# Substitutions in a nanobody against malonate decarboxylase acyl carrier protein

The starting design is a 122-residue nanobody modelled against a strand and neighbouring helices of the malonate decarboxylase acyl carrier protein from Pseudomonas fluorescens.

Starting design: EVQLVESGGGLVQPGRSLTLSCAASGFTVDIYSVGWYRQAPGKQRELVALIHKRATAYADSVKGRFTISRDNAKNSIYLQMNSLRPEDTALYYCAKEVDSDGFSFGPGEFYWGQGTQVTVSS

Target: METLSFEFPAGQPGRGRALVGCVGSGDLEVLLEPGQPGKLSIQVQTSVNGSASRWQHLFERLFDGQTPPALLIDIHDFGATPGVVRLRLEQGFEEIGHD

Structure prediction before any mutation:
Amino acid sequence: METLSFEFPAGQPGRGRALVGCVGSGDLEVLLEPGQPGKLSIQVQTSVNGSASRWQHLFERLFDGQTPPALLIDIHDFGATPGVVRLRLEQGFEEIGHD
Amino acid sequence: EVQLVESGGGLVQPGRSLTLSCAASGFTVDIYSVGWYRQAPGKQRELVALIHKRATAYADSVKGRFTISRDNAKNSIYLQMNSLRPEDTALYYCAKEVDSDGFSFGPGEFYWGQGTQVTVSS
Repeated sequence: METLSFEFPAGQPGRGRALVGCVGSGDLEVLLEPGQPGKLSIQVQTSVNGSASRWQHLFERLFDGQTPPALLIDIHDFGATPGVVRLRLEQGFEEIGHD
Repeated sequence: EVQLVESGGGLVQPGRSLTLSCAASGFTVDIYSVGWYRQAPGKQRELVALIHKRATAYADSVKGRFTISRDNAKNSIYLQMNSLRPEDTALYYCAKEVDSDGFSFGPGEFYWGQGTQVTVSS
């Protein structure tokens, strides 16, 4: 089990809170909360050691060409594929983007 | 040819600071995942910090104490290490990720420098 921390420049704090996904093999749990202005912080707890650069690439692709909202994101990964991770993050962003 | 040359290691007392430098050649530091790993005697090599484009990543054990930075004009990366502890004692390697498409999770493959020793001891 490895714990990783990622930081990105961000804009205004996101609104609201979302919990998506589930604790199960091949999936992940994602908690999104408002963060401090200017910073997106992501903490990943994963069972796949040595994967830091792969998470980094996934996040860079997800936010490519954008300034994300300032959030605190906690990820508890149980061996999800990059596609599943992207899906859960997009789901979470949609939930906090609704009024 | 990819080359990574580390410098800045040494013996320091707990609580002090050091800055490590890595001069890179054979590639540009702004388009690859580059950074620092460390290996203490009898332990596996572990992440310290990585930088890729706008993203920085840190191992939890160094978050808030260490800062990675990049100077694209000098094609170099740096590790500022503050509040050093005896458990930070290790051989510190500059690393550059071999080609990555980001489509699978698993251990990244890296080119490695020869390492610079950091020893934190009272």

Numbering runs sequentially along each chain, without an antibody scheme. The binder's CDR2 pairs backbone to backbone with target S5 and E7 and rests against the helix carrying Q56 and E60. Its CDR3 reaches target R54, H57, R61 and P82. Structures and outcomes alike are computed predictions, with no lab measurement behind them.

Each trial modifies the parent sequence, meaning the best design so far.

## A to V at position 55

Binder A55, in CDR2, lies against target F8 and E60. Would swapping the parent sequence for the valine variant improve predicted binding?

Yes, greatly, and V55 is carried forward. Valine keeps those contacts and adds target F6, Q56 and F59. Its branched side chain probably fills a largely aromatic niche between strand and helix that alanine leaves partly empty.

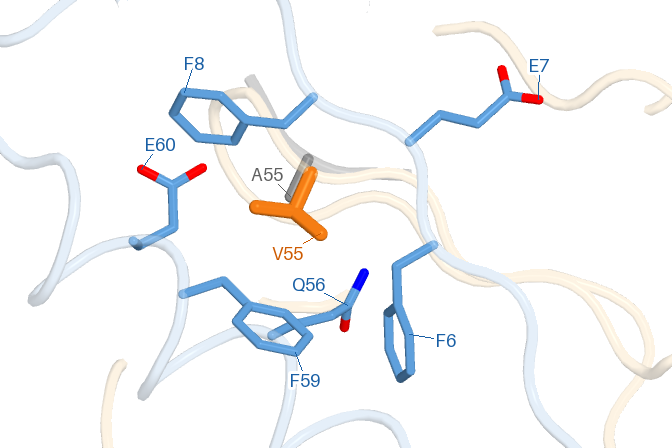
A to V at position 55 near target F6, F8, Q56, F59 and E60, with the old side chain gray, the new one orange and target residues blue. Each close-up shows one of several predicted models, with close polar atoms joined by dashes; a bond that most other predictions lack is treated as absent in the text.

## S to D at position 104

Binder S104, in CDR3, only grazes target R54 and P82. What is the predicted binding outcome with aspartate?

Slightly improved binding, so D104 is kept. It forms a salt bridge with target R54, and this charge pairing likely explains the gain.

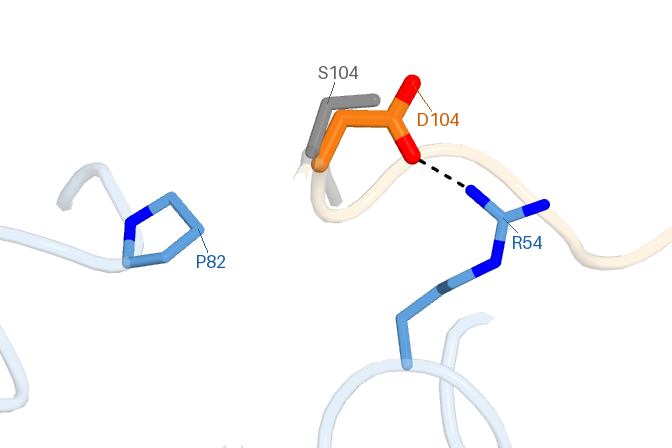
S to D at position 104, beside target R54 and P82.

## F to W at position 103

Binder F103, in CDR3, rests on target R61. Is the tryptophan variant predicted to bind more tightly than the parent sequence?

No, about as tightly, and F103 stays. The larger ring also reaches target P82, but binder D101 loses a salt bridge to target R61. These changes may offset each other.

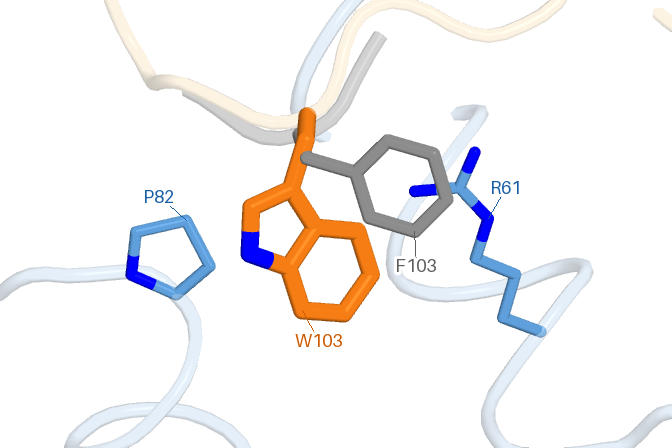
F to W at position 103, beside target R61 and P82.

## K to R at position 53 and F to L at position 105

Binder K53, in CDR2, touches target E60, while F105, in CDR3, nestles among target R54, W55, L58, A80, T81, P82 and V85. Would adopting both substitutions improve predicted binding?

No, it is a lateral change, and the parent sequence stands. Arginine preserves the positive charge beside target E60. Leucine retains target R54, W55, L58 and P82, which may be enough packing.

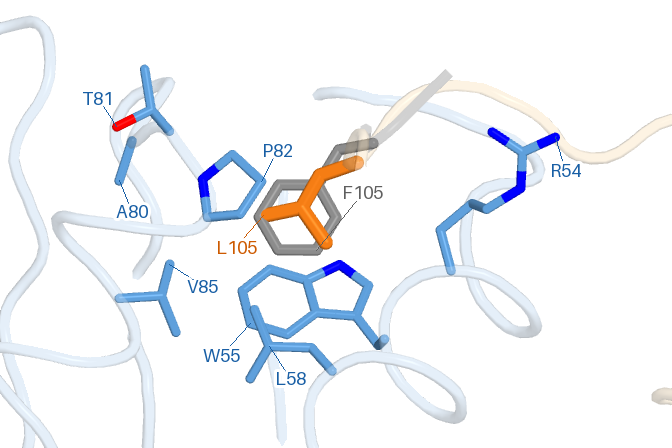
F to L at position 105, among target R54, W55, L58, P82 and V85.

## F to L at position 105 alone

Binder F105 spans the patch from target W55 to V85. How does predicted binding respond to leucine with K53 left in place?

It is essentially unchanged, and F105 stays. Leucine again gives up target A80, T81 and V85, suggesting that covering the hydrophobic area around W55, L58 and P82 does not require an aromatic ring.

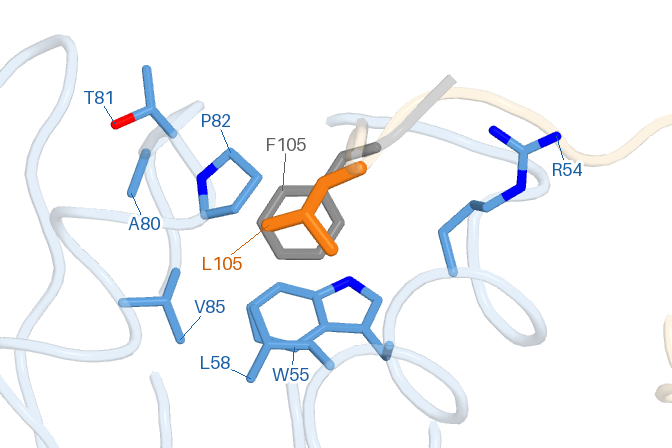
F to L at position 105 alone, with target W55, L58, A80, T81, P82 and V85.

## F to V at position 103

Binder F103 leans against target R61. Should the valine variant bind more tightly than the parent sequence?

No, it is predicted to bind about as tightly and is set aside. Valine hardly reaches the target, so the ring's contact probably contributes little.

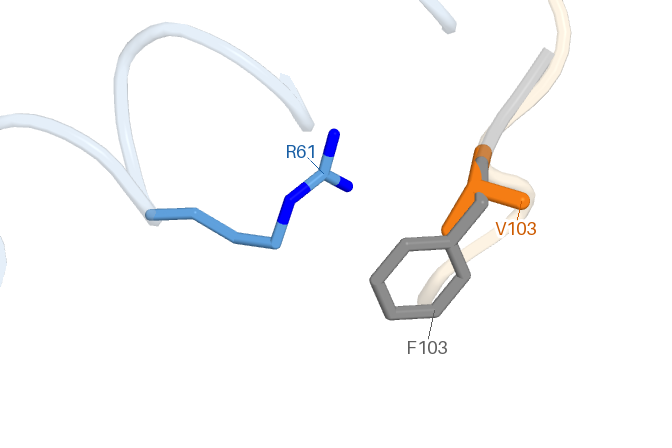
F to V at position 103, near target R61.

## G to S at position 102, F to D at position 105 and P to G at position 107

In CDR3, binder G102 makes backbone hydrogen bonds to target H57 and R61, F105 covers the hydrophobic patch, and P107 touches target G50. Would switching to this variant improve predicted binding?

No, it is a setback, and the parent sequence stands. S102 touches target H57 and G107 bonds to the backbone of target G50, but D105 all but leaves the patch. Placing a charge at a hydrophobic site is a plausible cause, though the trial does not isolate it.

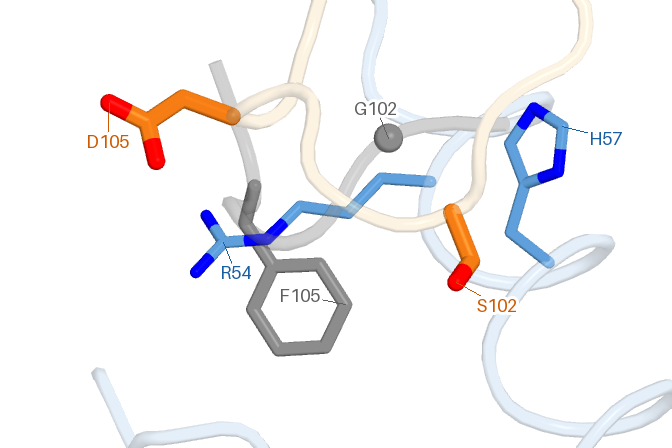
F to D at position 105 and G to S at position 102 near target R54 and H57, with the old binder laid onto the new pose.

## R to L at position 54

The binder's own R54, in CDR2, lies against target F8 and P9 and hydrogen-bonds to the backbone of F63 and Q66. What binding outcome is predicted for leucine?

Impaired binding, so arginine stays. Leucine preserves the packing but cannot make those side-chain hydrogen bonds. Their loss may contribute, as may the loss of the salt bridge between binder D101 and target R61.

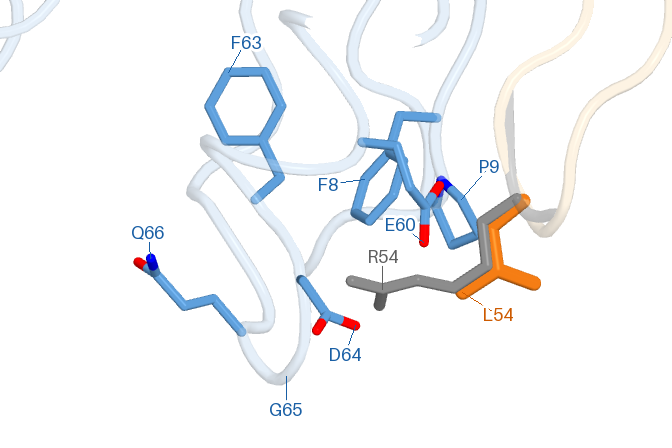
R to L at position 54, near target F8, P9, E60, F63 and Q66.

## V to A at position 55, S to P at position 100 and G to T at position 102

Binder V55 fills the aromatic niche, S100 in CDR3 skims target H57, and G102 bonds to target H57 and R61. Is this variant expected to bind more tightly than the parent sequence?

No, far less tightly, and it is dropped. P100 touches target H57 and T102 touches target R54, while A55 loses target F6, Q56 and F59. Given the first trial, alanine probably accounts for much of the decline.

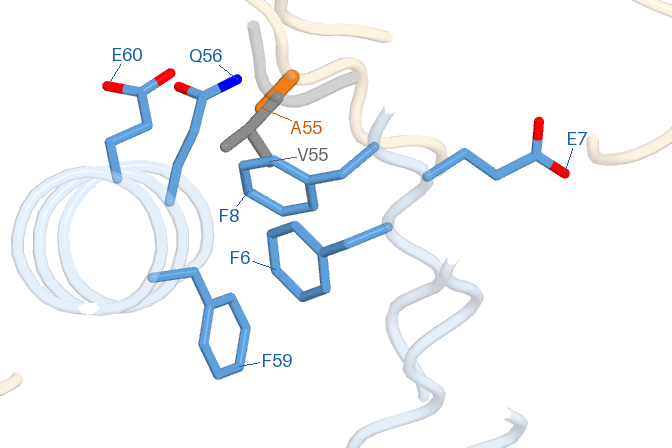
V to A at position 55, among target F6, F8, Q56, F59 and E60.

## G to V at position 102 and F to D at position 103

Binder G102 meets target H57 and R61 through backbone bonds, and F103 rests on that same arginine. Would exchanging the parent sequence for this variant improve predicted binding?

Yes, slightly, and both substitutions are carried forward. V102 keeps the bonds and adds packing against target R54 and H57, while D103 touches target P82 and forms a salt bridge with R61. Either the packing or the charge pairing could be responsible.

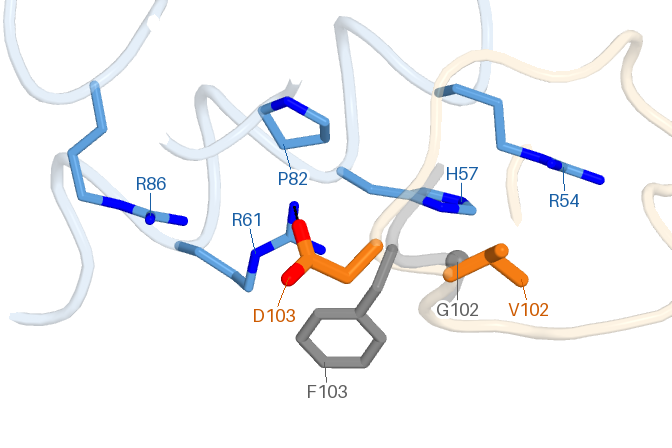
G to V at position 102 and F to D at position 103, with target R54, H57, R61, P82 and R86.

## R to M at position 54, T to Y at position 56 and V to H at position 102

Binder R54 bonds to target F63 and Q66, T56 in CDR2 pairs with the backbone of target E7, and V102 touches target R54 and H57. How does predicted binding fare with these substitutions?

It is about unchanged, and none is kept. Y56 preserves the backbone pairing and H102 still touches target R54. M54 retains target F8 and P9 but loses the bonds to F63 and Q66, so those bonds are either dispensable or compensated here.

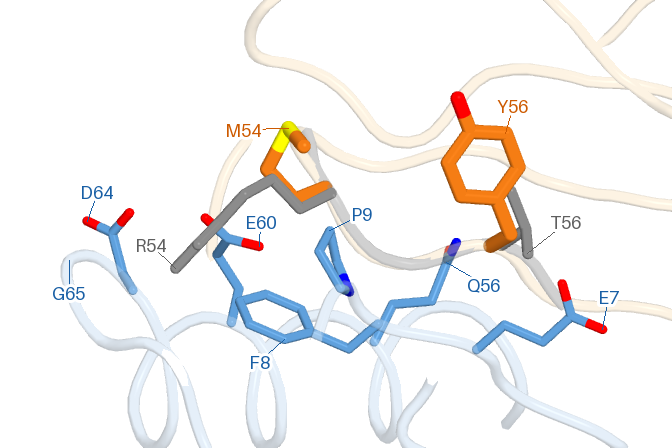
R to M at position 54 and T to Y at position 56, near target E7, F8, P9 and E60.

## R to W at position 54

Binder R54 reaches past target F8 and P9 to F63 and Q66. Does tryptophan give tighter predicted binding than the parent sequence has?

No, far weaker, and arginine stays. W54 touches target P9 and D64 but loses F8 and the hydrogen bonds, while binder K53 and V55 lose contact with target E60 and F6, respectively. The rigid, bulky ring probably unsettles the surrounding CDR2.

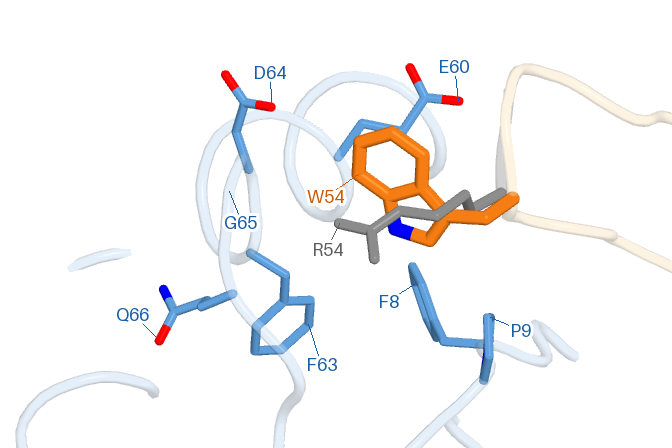
R to W at position 54, near target F8, P9, F63, D64 and Q66.

## H to Y at position 52, K to R at position 53 and T to L at position 56

In CDR2, binder H52 lies along target Q56, H57 and E60, K53 touches target E60, and T56 pairs with target E7. Would taking this variant improve predicted binding?

Yes, slightly, and it becomes the parent sequence. The new residues keep the same partners, so their own contacts do not explain the gain. Binder R54 acquires a salt bridge to target E60, which may help, but no single substitution can be credited.

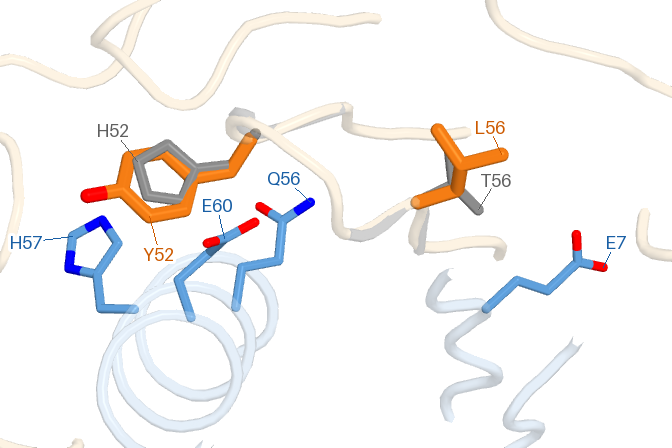
H to Y at position 52 and T to L at position 56, with target E7, Q56, H57 and E60.

## R to I at position 53, R to K at position 54 and V to S at position 55

Binder R53 touches target E60, binder R54 bonds to target E60, F63 and Q66, and V55 occupies the niche. What is the predicted effect on binding?

Binding is about unchanged, and the parent sequence stands. I53 still touches target E60, while K54 loses arginine's side-chain bonds. S55 loses target F6 and F59 but gains a hydrogen bond to Q56 that alanine cannot make. That may compensate, though the contacts do not fully explain the tolerance.

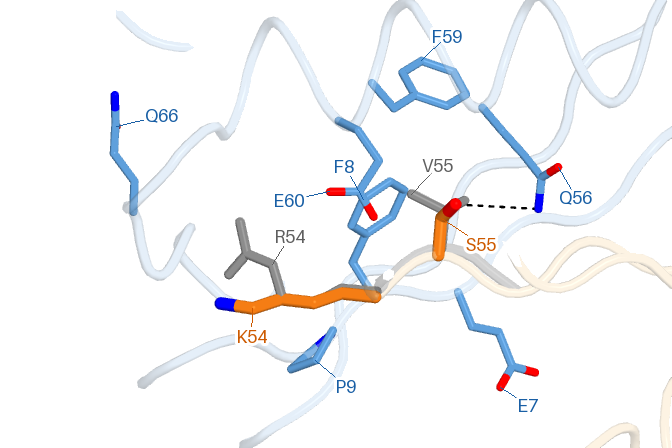
V to S at position 55 and R to K at position 54, near target F8, P9, Q56, F59 and E60.

## V to Y at position 102

Binder V102 sits against target R54 and H57. Is the tyrosine variant predicted to bind more tightly than the parent sequence?

No, about as tightly, and V102 stays. Tyrosine touches the same residues, with a backbone bond to target R61 in place of H57. The extra bulk apparently adds little.

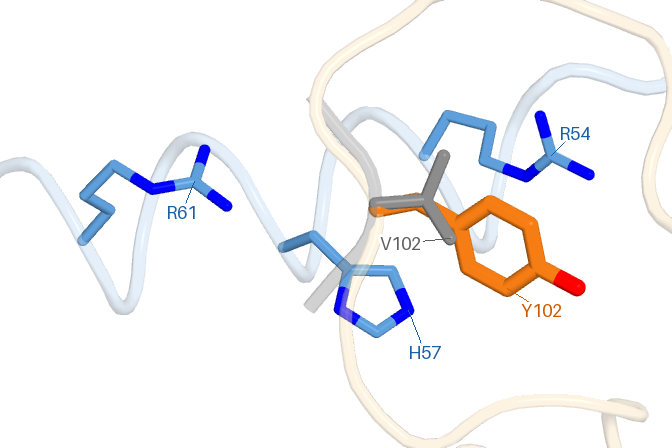
V to Y at position 102, beside target R54, H57 and R61.

## What this target wants from a binder

The best design overall comes from the trial at positions 52, 53 and 56. It differs from the start by Y52, R53, V55, L56, V102, D103 and D104, and is predicted to bind far better, with a confidently modelled interface.

Final design: EVQLVESGGGLVQPGRSLTLSCAASGFTVDIYSVGWYRQAPGKQRELVALIYRRVLAYADSVKGRFTISRDNAKNSIYLQMNSLRPEDTALYYCAKEVDSDVDDFGPGEFYWGQGTQVTVSS

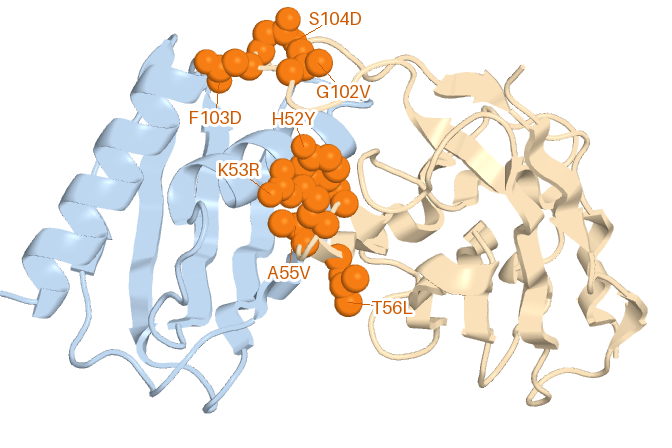
The final complex, with the target pale blue, the binder pale orange and side chains that differ from the start as orange spheres.

In CDR2, the predictions most clearly favor valine at binder position 55, against target F6, F8 and F59. They prefer arginine at 54, although methionine and lysine are tolerated alongside other substitutions. Binder positions 56 and 58 pair with the target strand through their backbones, and 56 accepts varied side chains.

In CDR3, they favor phenylalanine or leucine at 105, over target W55 and P82. More modestly, they favor aspartate facing the target's arginines, at 104 and, together with valine at 102, at 103. Larger rings at 102 or 103 bring no predicted gain.

The predictions argue against alanine at 55, leucine and especially tryptophan at 54, and, less certainly, aspartate at 105.